Mutating a minibinder against a metal-independent alpha-mannosidase from Bacteroidia

Target sequence: MQKYGIVAHPKYGKVYAYEVDGFGNHTFMDDANVPSLLSLPYLEAVPSEDTIYQNTRRLLWSKDNPYFVKGKAGEGIGGPHIGTYDRIWPMSIIMRAMTSRDDEEIRQCIKTLRNTDADTGFMHETFDKDNPEKFSRKWFAWANTLFGELLVKLVGQGKGHLLQNFKD

Starting binder, 80 residues: FVRRVLKEVKRMMEESYKNVEEIDPSEYPILIYLLRRLRGRLIDLRAQYEAKNDPEYDDILSDINEIISLITKIIAELQS

All structures and binding effects described here are computed, and none has been measured.

If Ile30 to Val is introduced into the binder's second helix, predicted binding stays about the same. The shorter side chain loses the target's Val34 but still touches its Trp142. The starting sequence remains the working design.

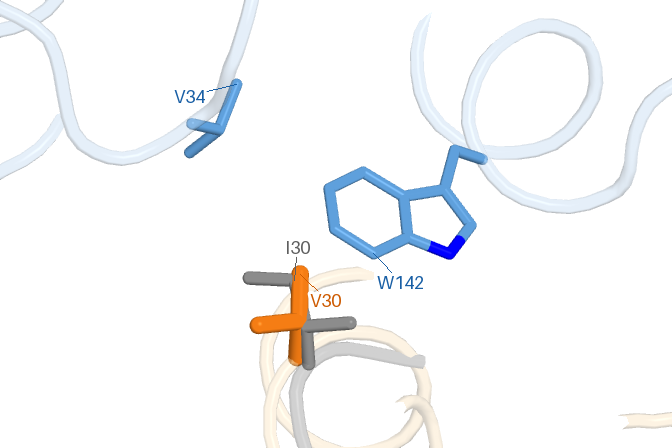
Ile30 to Val beside Val34 and Trp142, with the old side chain gray, the new one orange and target residues blue. Only one of the repeated predictions is pictured each time, with dashes for its possible hydrogen bonds; a bond that most other predictions lack is treated as absent in the text.

The next mutation is Val9 to Phe, in the first helix: predicted binding worsens. Valine meets the target's Gly148 and Leu151, whereas phenylalanine keeps only Gly148, and binder Val5, Arg11 and Leu34 also lose contacts. The ring is probably too bulky to sit this close to the target helix.

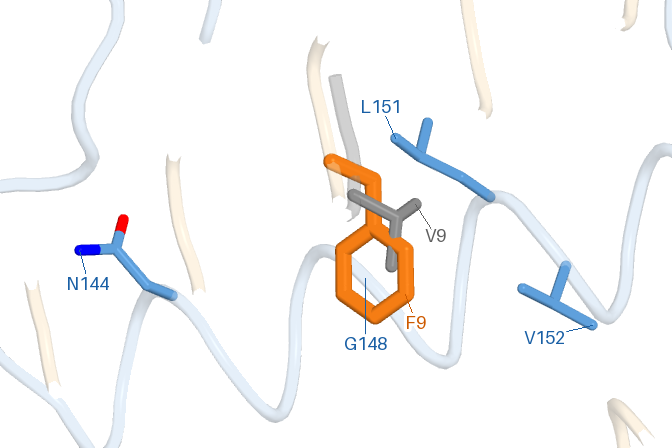
Val9 to Phe with target Asn144, Gly148, Leu151 and Val152.

Glu15 to Asp in the binder's first helix: likely on par with the working design. The shorter acid retains the target's Phe122 and gives up Phe140, a contact that seems dispensable.

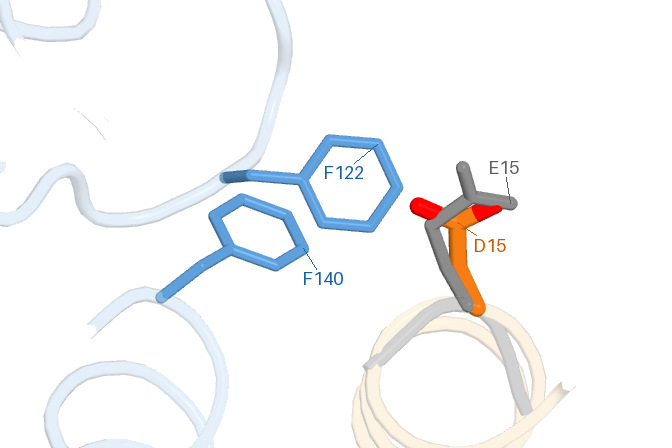
Glu15 to Asp with target Phe122 and Phe140.

Grafting Phe1 to Tyr and Leu31 to Ile onto the working design loosens its predicted grip. At the binder's tip, tyrosine loses phenylalanine's contacts with target Gly160, Leu163 and Gln164. In the second helix, isoleucine keeps target Trp142 but loses Ala141, and binder Val9 also parts from target Leu151. Either mutation could be responsible.

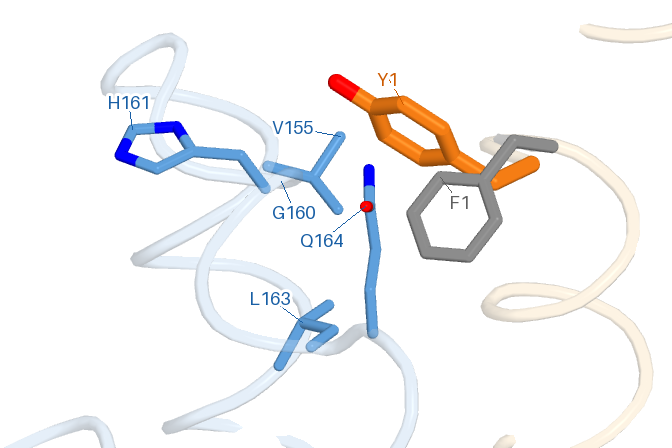
Phe1 to Tyr with target Val155, Gly160, Leu163 and Gln164.

With Tyr17 to Phe in the first helix, binding is expected to change little. Removing the hydroxyl removes a hydrogen bond to the target's Thr145, while the ring stays against Ala141. That bond appears to add little.

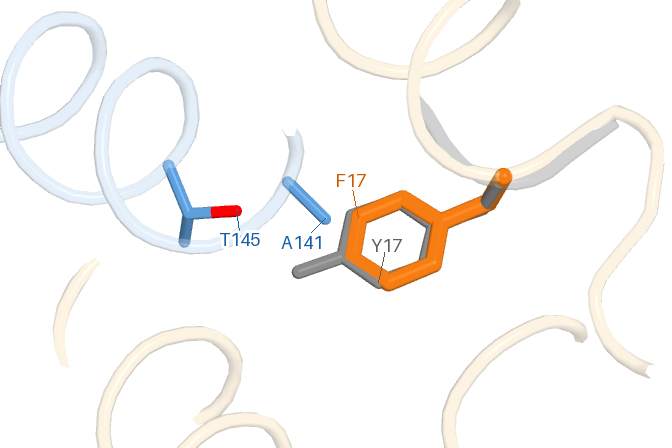
Tyr17 to Phe with target Ala141 and Thr145.

For Ile23 to Trp, in the loop after the first helix, predicted binding holds. Isoleucine only grazes the target's Ala141, and tryptophan rests against it. Binder Glu15 and Leu38 also gain contacts, but the extra coverage brings no clear benefit.

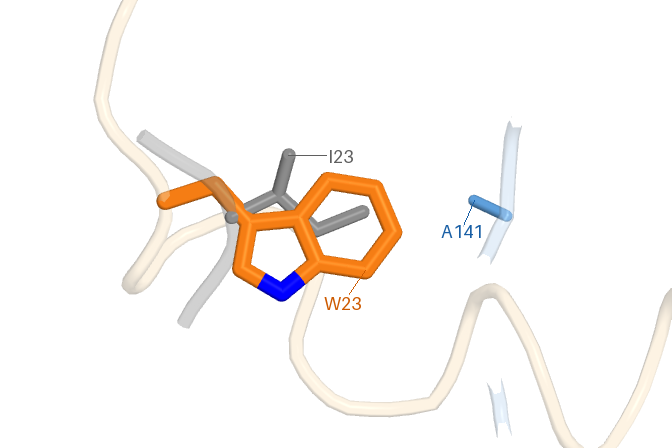
Ile23 to Trp with target Ala141.

Glu8 to Thr in the first helix: likely as good a binder as the working design. Threonine gives up a salt bridge to the target's Arg114 and hardly reaches Leu151. The ion pair may be worth little because water competes for both charges.

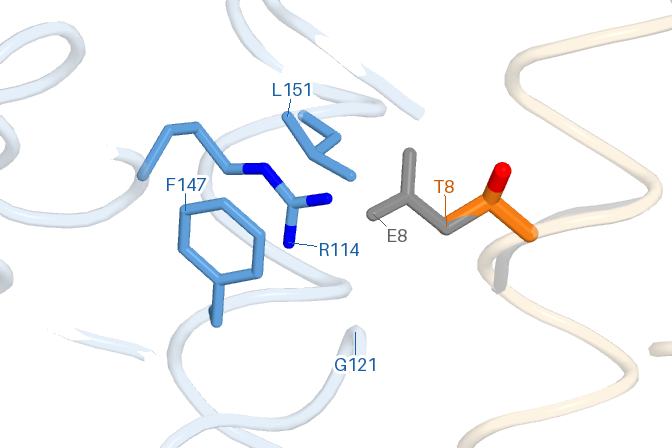
Glu8 to Thr with target Arg114, Gly121, Phe147 and Leu151.

Adding Arg41 to Glu in the second helix leaves the predicted grip unchanged. Arginine pairs with the target's Glu149 but lies near its positive Lys153. Glutamate loses that salt bridge and faces a like charge in Glu149, while still touching Val152 and Lys153. With target charges of both signs nearby, neither choice seems preferred.

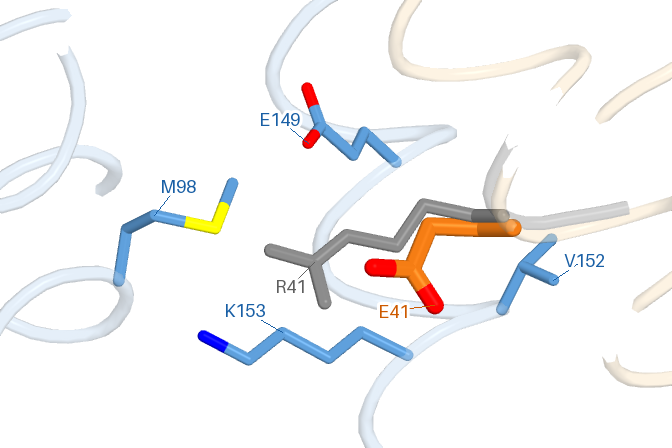
Arg41 to Glu with target Glu149, Val152 and Lys153.

If Glu27 to Asp is made in the second helix, predicted binding stays level. A hydrogen bond to the target's Trp142 becomes a simple contact, apparently at little cost. The working design is still the starting sequence.

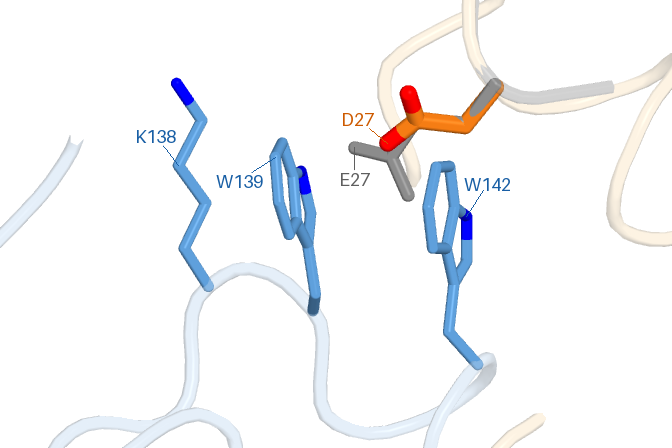
Glu27 to Asp with target Lys138, Trp139 and Trp142.

The next variant carries Ile30 to Lys: predicted binding improves. Lysine preserves the contacts with target Val34 and Trp142 and adds hydrogen bonds to Asn33 and the Val34 backbone. Binder Glu15, Asn19 and Ile23 now reach target Trp139, while Phe1, Val9 and Ser16 each lose a contact. A long chain with a polar tip plausibly suits this partly polar loop, though the wider shifts may also contribute. Lys30 joins the working design.

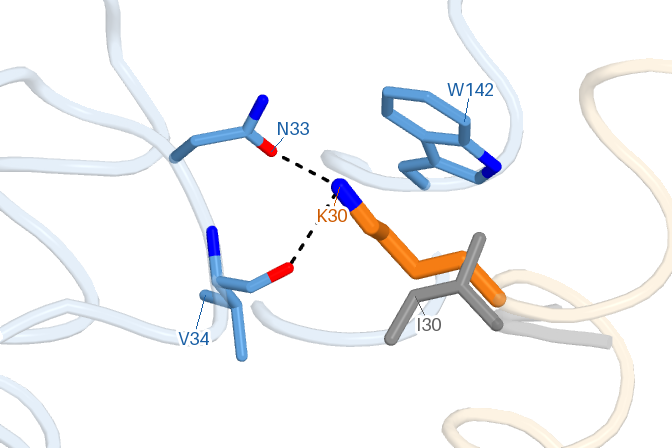
Ile30 to Lys with target Asn33, Val34 and Trp142.

Leu34 to Gln with Arg37 to Leu, both in the second helix: likely a far poorer binder than the working design. Gln34 keeps target Thr145 but loses Tyr42 and Trp142. Leu37 still touches Tyr42, yet cannot form arginine's hydrogen bond to its backbone or the salt bridge to Glu149. Binder Glu27, Lys30 and Tyr33 lose interactions too. The pair seems to put polar and oily groups where each is poorly matched, but their shares of the loss cannot be separated.

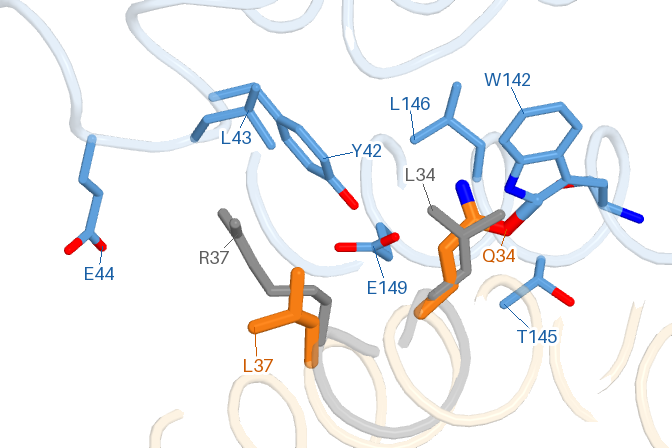
Leu34 to Gln and Arg37 to Leu with target Tyr42, Trp142, Thr145 and Glu149.

Grafting Leu34 to Phe alone onto the working design leaves its modelled grip about the same. The ring keeps target Tyr42, Trp142 and Thr145 and also reaches Val34, Met91 and Leu146. This largely hydrophobic pocket evidently has spare room, although filling it brings no clear gain.

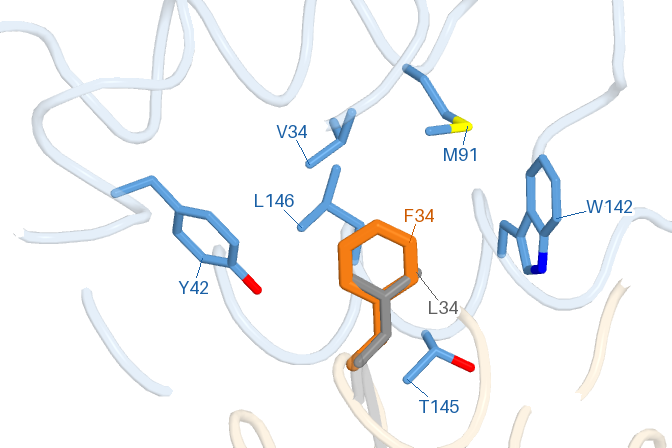
Leu34 to Phe with target Val34, Tyr42, Met91, Trp142, Thr145 and Leu146.

If Asn19 to Glu is introduced into the first helix, binding is expected to stay much as it is. The contact with the target's Trp139 fades to a light touch, suggesting that little depends on it.

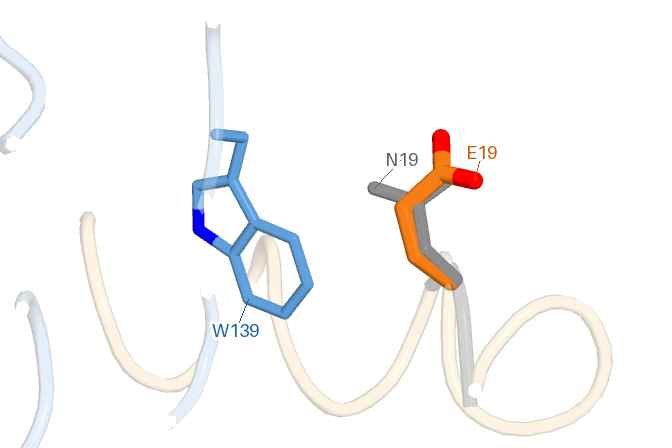
Asn19 to Glu with target Trp139.

For Met12 to Leu, also in the first helix, predicted binding holds. Leucine keeps the target's Asn144 and trades Phe147 for Phe122, so one aromatic neighbor may substitute for the other.

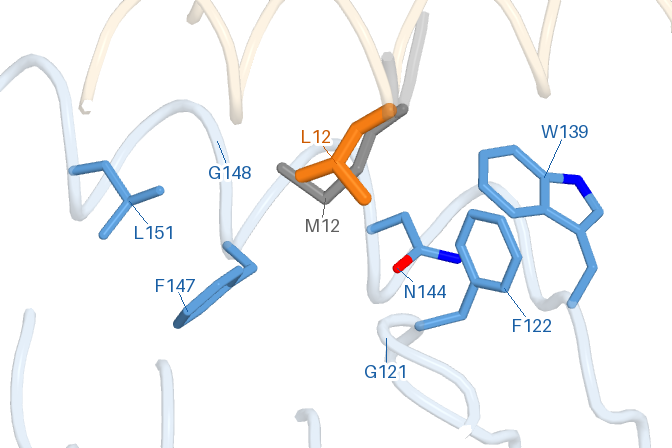
Met12 to Leu with target Phe122, Asn144 and Phe147.

Lys30 to Arg with Leu45 to Phe, both in the second helix: likely level with the working design. Arginine reproduces lysine's hydrogen bonds to target Asn33 and Val34. Phe45 adds target Gly156 to leucine's Val152 and Val155, while binder Val2 and Leu38 lose their contacts with that valine pair. The ring may simply redistribute the packing.

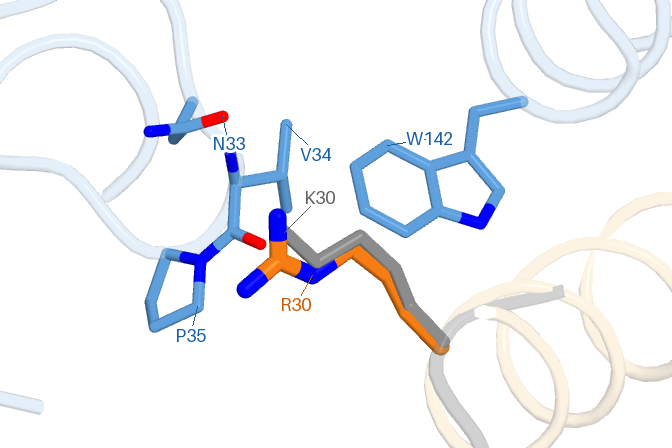
Lys30 to Arg with target Asn33, Val34, Pro35 and Trp142.

Adding Phe1 to Gly and Leu31 to Gln tightens the predicted grip. Glycine gives up the tip's remaining contact, with target Gly160. Glutamine keeps leucine's contacts with target Ala141 and Trp142 and adds hydrogen bonds to the Trp142 backbone and Thr145. Binder Ile23 also gains target Ala141. Satisfying those polar groups is a plausible source of the gain, but neither mutation is tested alone. Both enter the working design, alongside Lys30.

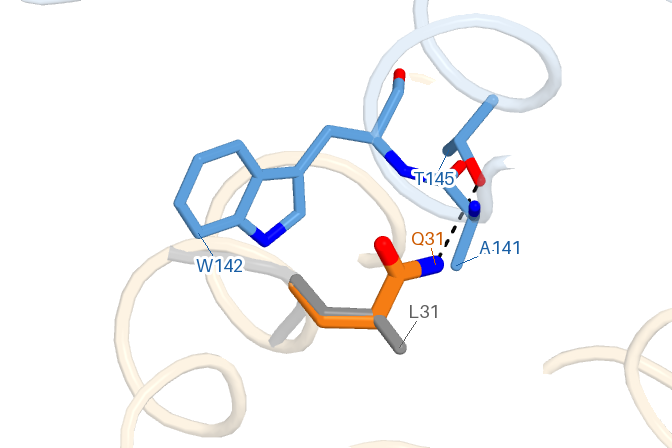
Leu31 to Gln with target Ala141, Trp142 and Thr145.

If Ser16 to Thr and Lys30 to Ile are introduced together, predicted binding stays about the same. In the first helix, threonine touches the target's Trp139 as serine does. Ile30 keeps target Trp142 but loses the hydrogen bonds to Asn33 and Val34, and binder Val9 regains target Gly148. The contacts do not explain why undoing an earlier gain costs so little. Thr16 may compensate, or Lys30 may matter less with Gln31 present.

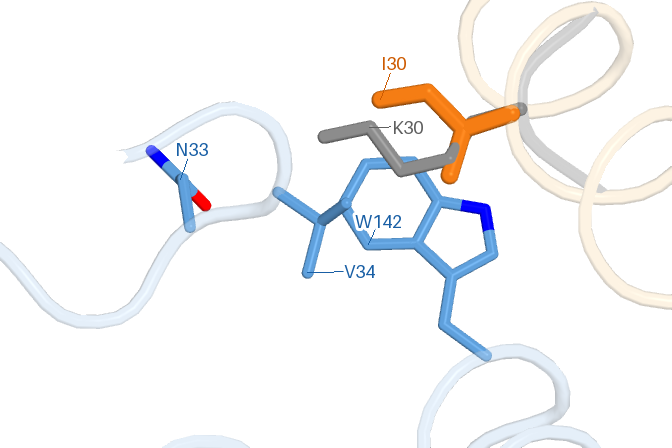
Lys30 to Ile with target Asn33, Val34 and Trp142.

The next variant combines Met12 to Val and Arg37 to Lys: predicted binding holds. Valine keeps the target's Asn144 but loses Phe147. Lysine loses the hydrogen bond to the target's Tyr42 backbone, while still touching that residue and pairing with Glu149. This suggests that the hydrogen bond is dispensable when the positive charge remains.

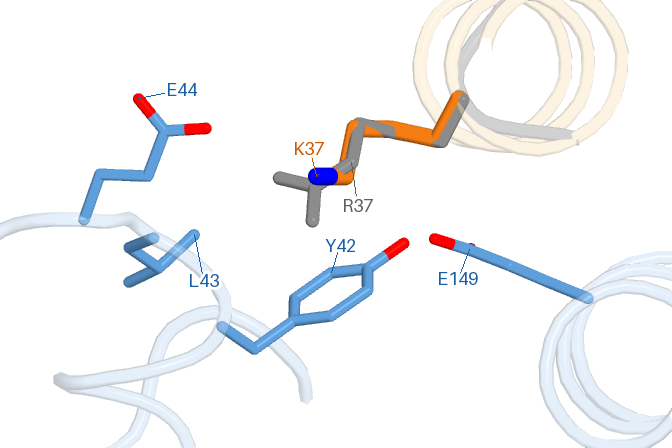
Arg37 to Lys with target Tyr42, Leu43, Glu44 and Glu149.

The best design overall carries Phe1 to Gly, Ile30 to Lys and Leu31 to Gln. It is predicted to bind far better than the starting binder, and its interface is modelled with confidence.

Final sequence: GVRRVLKEVKRMMEESYKNVEEIDPSEYPKQIYLLRRLRGRLIDLRAQYEAKNDPEYDDILSDINEIISLITKIIAELQS

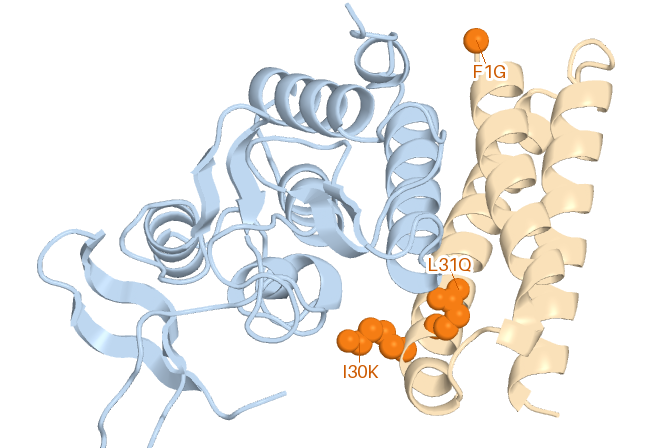
The final complex, with the target pale blue, the binder pale orange and side chains that differ from the start as orange spheres.

The predictions favor two binder helices laid along the target helix that runs from Ala141 to Gly156. Binder Val2, Val5, Val9, Met13, Leu35, Leu38, Leu42 and Leu45 provide hydrophobic packing, though most are never varied. Position 9 appears to need a compact side chain, so a ring there is best avoided. Position 34 accepts leucine or phenylalanine against target Tyr42 and Trp142, and position 37 accepts arginine or lysine opposite target Glu149. Giving up that hydrophobic packing and that charge together is the most damaging change.

Around the target's Trp142, the predictions favor long side chains with polar tips. Lysine or arginine at binder position 30 reaches target Asn33 and the Val34 backbone, although that advantage depends on the rest of the sequence. Glutamine at 31, favored together with glycine at 1, bonds to the target's Trp142 backbone and Thr145, whereas isoleucine at 31 with tyrosine at 1 is disfavored. Binder positions 8, 12, 15, 17, 19, 27 and 41 tolerate the substitutions tried, and extra bulk at 23 or 34 offers no clear predicted benefit.